# Mutating a nanobody against a Paraburkholderia N-acetyltransferase domain-containing protein

Target sequence: MPIRKAVAADLTGIQNLLLANGLPAQDVSGALIEGFLVAEDARGTIVGSGGLEQLGSSVLLRSLAVTPELRGTGIARELVAQLECHARSLGRQEIWLLTATAERFFERVGYERVSRDEAPREVRLCRQFAALCPATAACMRKRLPPNPLPDADGRLESS

Starting nanobody, numbered sequentially: EVQLVESGGGLVQPGGSLRLSCAASGRTSSPSVMGWYRQAPGKGRELVAGISTIDGFTGYADSVKGRFTISRDNAKNTLYLQMNSLRPEDTAVYYCAFKRYESYVALGPGYEYWGQGTLVTVSS

Predicted complex (target, then binder):
Amino acid sequence: MPIRKAVAADLTGIQNLLLANGLPAQDVSGALIEGFLVAEDARGTIVGSGGLEQLGSSVLLRSLAVTPELRGTGIARELVAQLECHARSLGRQEIWLLTATAERFFERVGYERVSRDEAPREVRLCRQFAALCPATAACMRKRLPPNPLPDADGRLESS
Amino acid sequence: EVQLVESGGGLVQPGGSLRLSCAASGRTSSPSVMGWYRQAPGKGRELVAGISTIDGFTGYADSVKGRFTISRDNAKNTLYLQMNSLRPEDTAVYYCAFKRYESYVALGPGYEYWGQGTLVTVSS
Repeated sequence: MPIRKAVAADLTGIQNLLLANGLPAQDVSGALIEGFLVAEDARGTIVGSGGLEQLGSSVLLRSLAVTPELRGTGIARELVAQLECHARSLGRQEIWLLTATAERFFERVGYERVSRDEAPREVRLCRQFAALCPATAACMRKRLPPNPLPDADGRLESS
Repeated sequence: EVQLVESGGGLVQPGGSLRLSCAASGRTSSPSVMGWYRQAPGKGRELVAGISTIDGFTGYADSVKGRFTISRDNAKNTLYLQMNSLRPEDTAVYYCAFKRYESYVALGPGYEYWGQGTLVTVSS
């Protein structure tokens, strides 16, 4: 399943994917999706999405959804891996998220549950933490390894 | 628990209109997303329209955009689907669905509660 950067024309497809998965789409704007990736099927239908929201020096993983028919096929794991690669390329040391239903998935890919009070101030004050998510949603964090320096040929190795 | 009861289906000629209703009851006070799905004979169930109960944001399948309007009456706890300019391909059983608000990351089962469906037939 090809994964690519979202473009402005994807906005409606992303919003519909989120609504079809029972997720709010109220603050998903054209500007916000500049930080999104999408997975497409062979017909060009958006079947997966995920994004990073930059909050000062912090980053929030958000709007991760995969069409139910394609769950368990590795699309979510690949979306997360590519978003993490992007966060590392921006020099981010950690990724934050809230989830009510995907805690086990994120534990398997290296996130840990932490108290919301441990989140940086800009993360705690964002709309997702302050207003939109239930207080019972798990707050999770993953520390990212430093981005390795490119070698003399300019090729970046990642693992 | 959430219970959903659809109504308003029936037989209509092409170009006609119908309004579907979905009365929701039970533990519906928490933030949620509601939607209309349909299933035509021999086909899978597909999203028609969805609405967030927090701010009323709406989304539509491309096949119905501009013809159908989803809305909600918070006082009656009732979801509506106004269907205009109906076509034979809109013939289906229409289902109301309800999902509690997620934290922007959801890899769970999708919508949690479904109604029994109401049949819409569009034919001459």

All structures and binding outcomes here are computational predictions, not experimental measurements.

## Y101R + L107I

What happens when CDR3 trades an aromatic ring for a positive charge, and leucine for its isomer?

Result: The calculation favors the pair, which becomes the baseline. Binder I107 keeps leucine's packing against target L64, A76, A102 and F105, while R101 gives up most of tyrosine's contact. Binder S32 and K99 gain hydrogen bonds to the target backbone, which may offset the losses, but neither mutation can be credited alone.

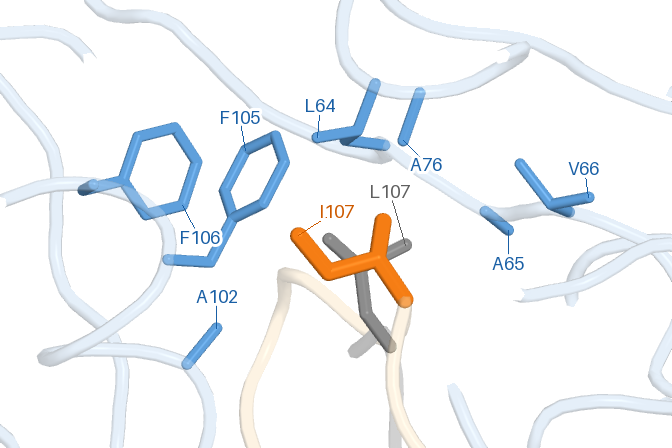
L107I beside target L64, A76, A102 and F105, with the old side chain gray, the new one orange and target residues blue. Each close-up shows one of several predicted models, with close polar atoms joined by dashes; some don't hold up in repeat predictions, and the text doesn't count them.

## D55S + Y104R

How does the binder respond to losing a CDR2 acid and gaining a CDR3 arginine?

Result: This variant is strongly disfavored and is dropped. In the baseline, binder D55 hydrogen-bonds to the backbone of target A25 and Q26, and Y104 rests against target P24, Q128 and L132. Either change could disturb these contacts, but no reliable pose emerges to show how.

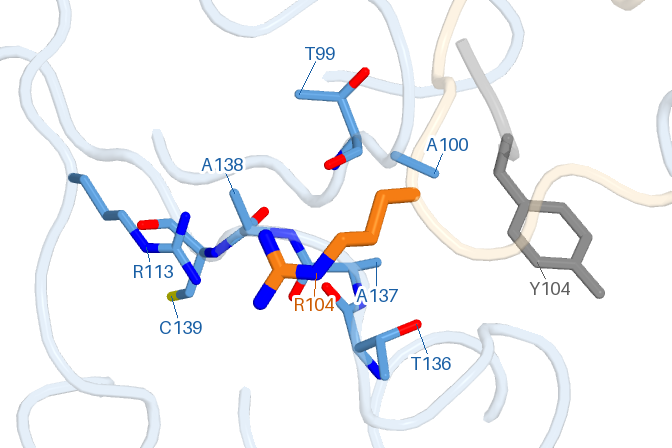
Y104R laid onto the earlier pose, near target T99, A100 and T136.

## Y104G + Y111D

What if two CDR3 tyrosines become glycine and aspartate?

Result: The calculation prefers this variant, making it the baseline. Binder G104 sheds the ring's packing but forms backbone hydrogen bonds with target L64 as well as S63, and binder A106 adds one with target V66. Glycine may help the loop settle against this strand. Binder D55 also gains a salt bridge to target R127, while position 111 has no lasting contact before or after.

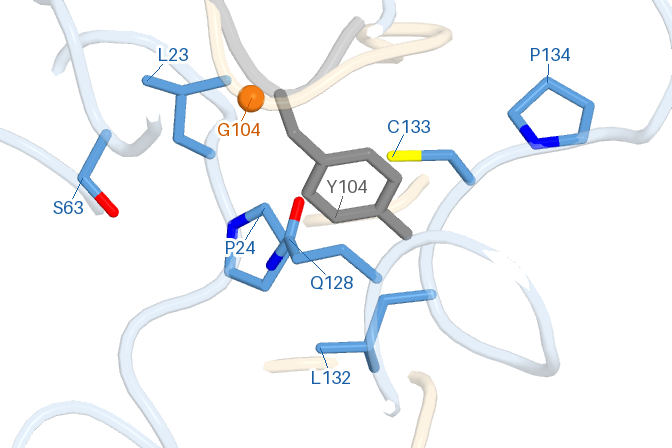
Y104G among target P24, S63, Q128 and L132.

## G50Y + V105N

What follows from a ring in CDR2 and a polar amide in CDR3?

Result: The pair is heavily disfavored, and the baseline stays. Binder V105 packs against target L64 and F106, a greasy site that probably suits asparagine poorly. Binder G50 lies near target L19, where a ring may not fit. With no dependable pose, both remain inferences.

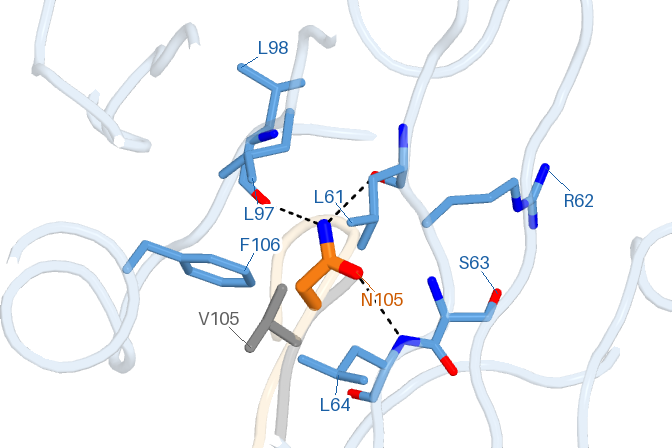
V105N near target L64, L98 and F106.

## S103R + A106L

How do longer side chains fare at two small CDR3 positions?

Result: Far worse in the calculation, so neither is kept, and the binder cannot be placed with confidence. In the baseline, binder S103 meets target T99, while A106 nestles against target N21, L23 and A65 and pairs its backbone with L64 and V66. Extra bulk could disrupt that close approach.

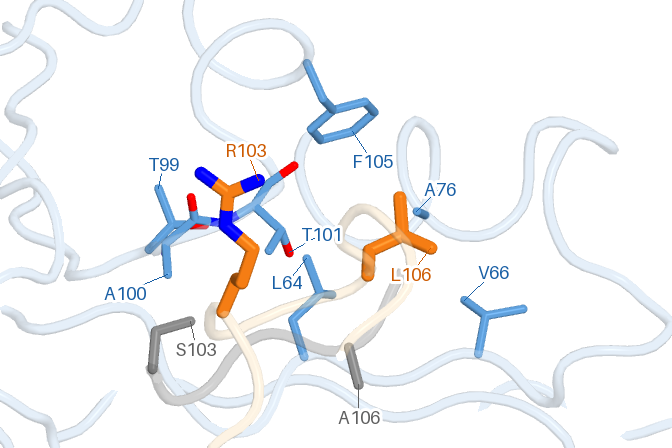
S103R + A106L laid onto the earlier pose, near target L64, V66, T99 and A100.

## I54P + R101K

What comes of a CDR2 proline and a different positive residue in CDR3?

Result: The calculation is about indifferent, and the baseline stands. Binder I54 has only glancing contact to lose. K101 loses arginine's hydrogen bond to the backbone of target N21, but also its proximity to the like-charged target R71. Gains and losses elsewhere seem to balance too.

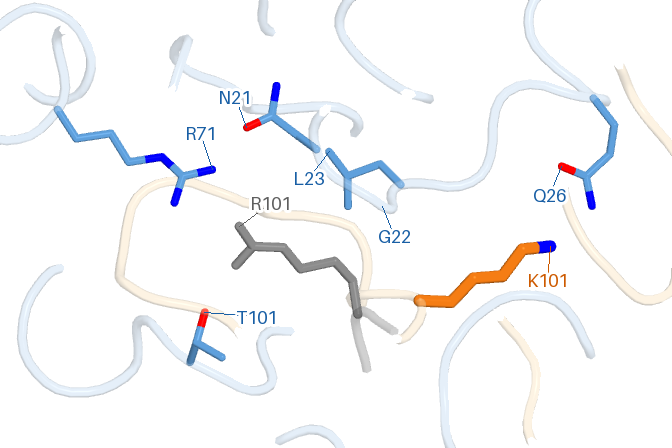
R101K near target N21, G22, L23 and R71.

## S32G + F57L

What is the effect of trimming a side chain in both CDR1 and CDR2?

Result: The calculation strongly disfavors this, and it is set aside without a trustworthy pose. Binder F57 spreads across target Q15, L19, A25 and Q26, a patch leucine may cover less well. Glycine also removes the hydroxyl of binder S32, a residue that hydrogen-bonds to the backbone of target G22.

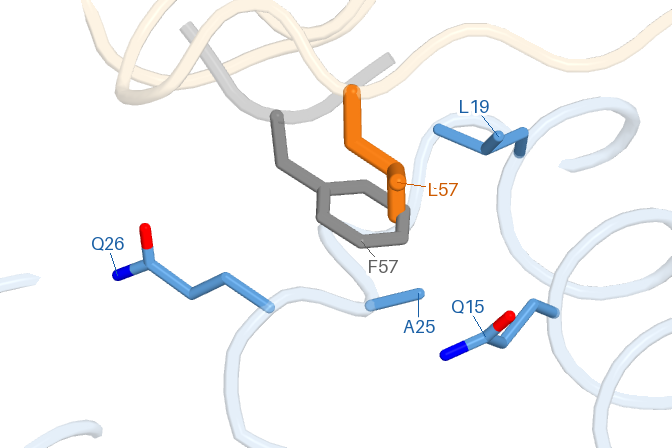
F57L beside target Q15, L19, A25 and Q26.

## S103I + A106I

How does beta-branched isoleucine do at these two CDR3 positions?

Result: It is sharply disfavored, leaving the baseline unchanged and giving no convincing pose. As with arginine and leucine, crowding near target T99 or L23 is plausible. Because both positions again change together, the limit could lie at either.

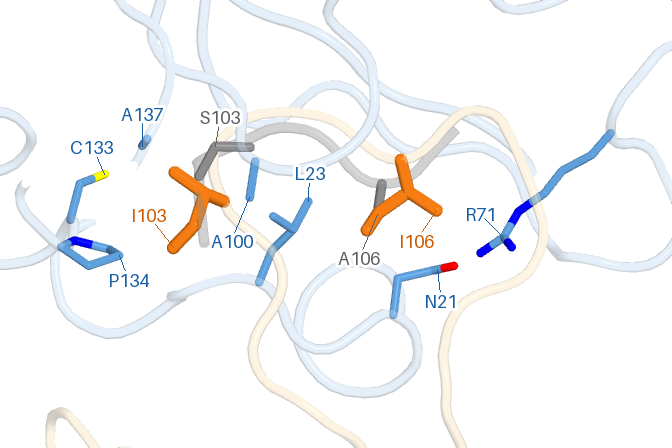
S103I + A106I near target N21, L23, A100 and C133.

## G50R + P109V

What about an arginine in CDR2 and a valine in place of CDR3's proline?

Result: This variant is discarded as strongly disfavored, its placement uncertain. Both original residues only brush the target. Two bulky replacements for binder G50 now accompany large setbacks, suggesting little room beside target L19, although losing proline could also loosen CDR3.

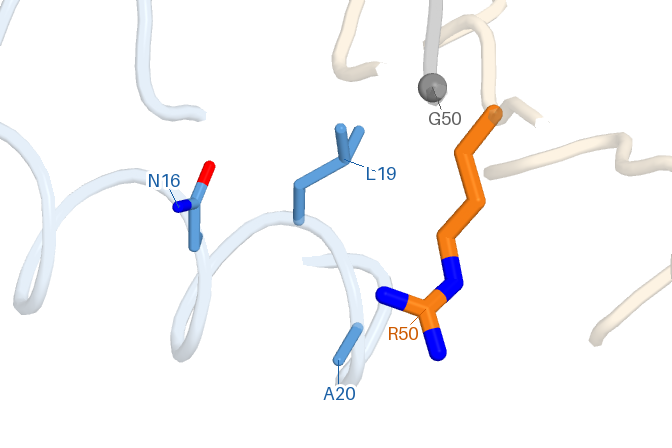
G50R near target N16, L19 and A20.

## P109Y

What does a tyrosine do at that proline position on its own?

Result: The calculation disfavors it, so proline stays. Binder Y109 gains packing against target P68 and R71, but binder A106 loses its contact with target A65 and its backbone bond to V66. Proline may help shape the loop for that pairing.

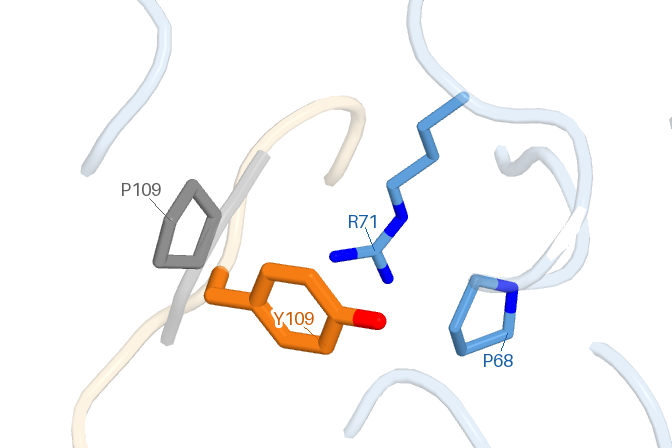
P109Y beside target P68 and R71.

## R101Y + G104Y

What happens if two of CDR3's original tyrosines return?

Result: Together they are disfavored and are not retained. Binder Y101 packs against target G22, L23 and P24. Y104 keeps the backbone pairing and adds contacts with target P24, D27, R62 and Q128. However, binder D55 loses its salt bridge and S103 its contact with target T99. Added packing alone is evidently not enough.

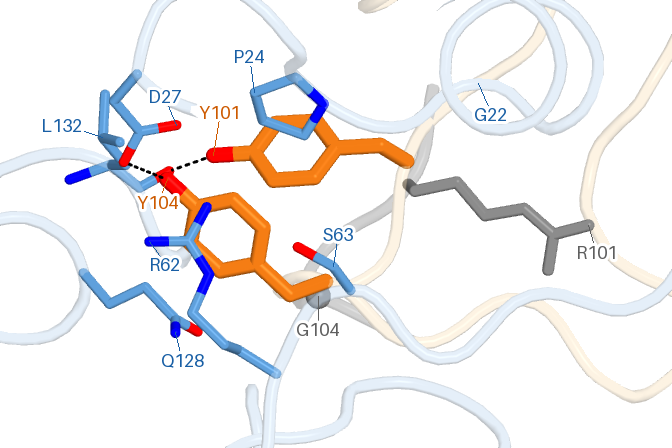
R101Y + G104Y among target G22, P24, D27, R62 and Q128.

## S103G

How does CDR3 fare with a second glycine next to G104?

Result: The calculation favors this single mutation, and it joins the baseline. Binder G103 makes only light contact, but its neighbors gain backbone hydrogen bonds, E102 with target A100 and G104 with target L98. Removing the side chain probably lets the loop lie closer, consistent with the setbacks involving larger residues here. The gain comes despite losing binder D55's salt bridge.

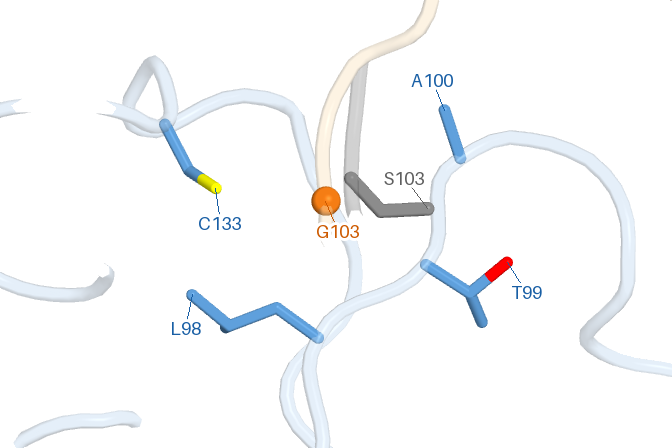
S103G near target L98, T99, A100 and C133.

## G59Y + R101G

What if CDR2 gains a large side chain while CDR3 gives one up?

Result: The exchange is greatly disfavored and is not adopted; no credible pose is found. Glycine strips away the side chain of binder R101, which contacts target N21, G22, L23 and T101. Tyrosine at binder position 59 might also crowd target N16 and L19.

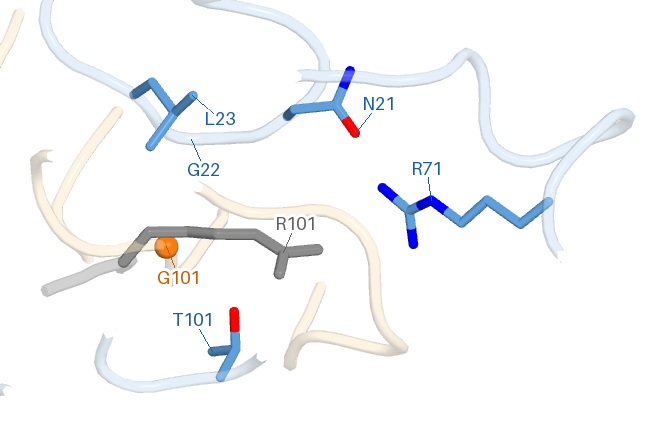
R101G near target N21, G22, L23 and T101.

## D55I + R100K

What results from a hydrophobic residue in CDR2 and a conservative swap in CDR3?

Result: The calculation comes down heavily against them, and the baseline holds. The binder adopts a different pose, with I55 against target H86, whereas D55 meets target Q26. Binder position 100 has little contact in either pose. Both aspartate replacements accompany large setbacks, hinting that the acid matters, though neither is tested alone.

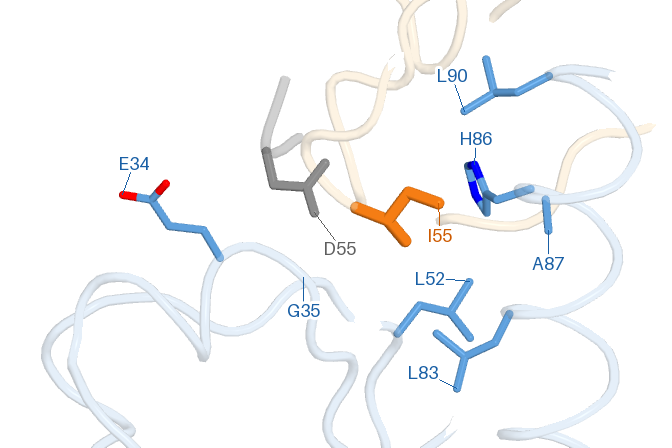
D55I with the old binder laid onto the new pose, near target L83, H86 and L90.

## R101Y + E102L

How does tyrosine at 101 fare when its acidic CDR3 neighbor becomes leucine?

Result: This combination is favored and becomes the baseline. Binder Y101 packs against target L23, P24, L132 and C133, hydrogen-bonds to Q128, and removes a positive charge near target R71. L102 loses glutamate's hydrogen bond to target T136 but keeps the backbone bond to A100. Binder D55 regains its salt bridge. R101Y also appears in a disfavored pair, so its value may depend on the surrounding loop.

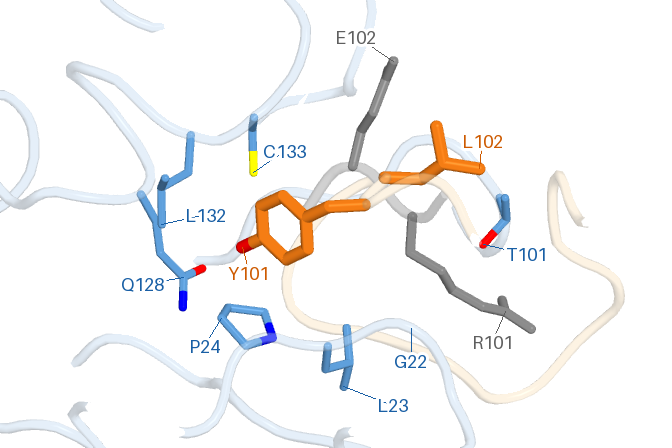
R101Y + E102L among target L23, P24, T101, Q128 and L132.

## G108F

What does a phenyl ring do in place of this CDR3 glycine?

Result: The calculation favors it, and it is carried forward. Binder F108 retains the backbone hydrogen bond to target R71 and adds packing against target T101, A102 and F105. The ring probably extends the hydrophobic patch formed by binder I107. Binder S52 also gains a hydrogen bond to target Q26.

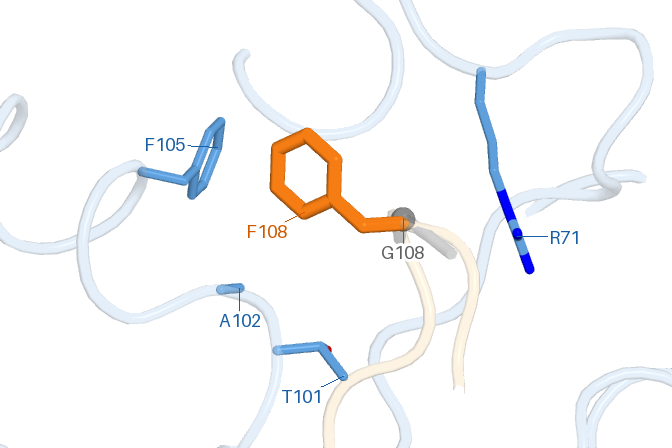
G108F beside target R71, T101, A102 and F105.

## What this target wants

The best design carries E102L + S103G + Y104G + L107I + G108F + Y111D, with Y101 restored. Its modelled interface is confident, and the calculation favors it far above the start.

Its sequence: EVQLVESGGGLVQPGGSLRLSCAASGRTSSPSVMGWYRQAPGKGRELVAGISTIDGFTGYADSVKGRFTISRDNAKNTLYLQMNSLRPEDTAVYYCAFKRYLGGVAIFPGDEYWGQGTLVTVSS

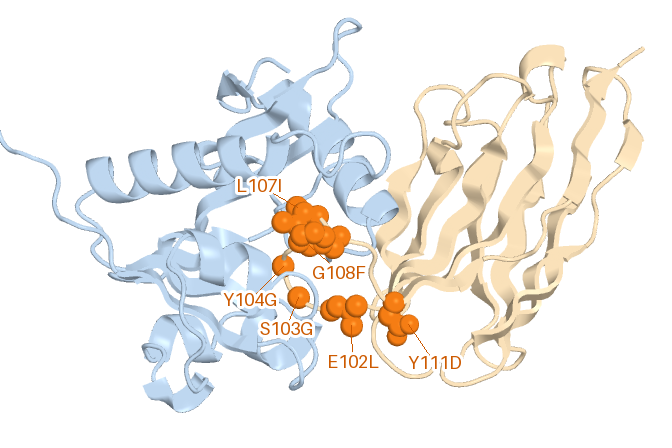
The whole complex, with the target pale blue, the binder pale orange and side chains that differ from the start as orange spheres.

The predictions favor a CDR3 that binds through its backbone. Binder L102, G104 and A106 pair with target S63, L64, V66, L98 and A100, and glycines at 103 and 104, with alanine at 106, appear to allow this close approach. Hydrophobic binder V105, I107 and F108 together cover target L64, A76, A102, F105 and F106.

Around that core, the favored design keeps aromatic binder Y101 and F57 against the target stretch from Q15 to Q26, and acidic D55 near target Q26 and R127. Framework residues Y37, L47 and Y60 meet target N16 and A20.

The predictions argue against replacing binder P109 with tyrosine. Less certainly, since these mutations come in pairs, they discourage bulk at binder positions 50, 59, 103 and 106, a polar residue at 105, and giving up D55 or F57.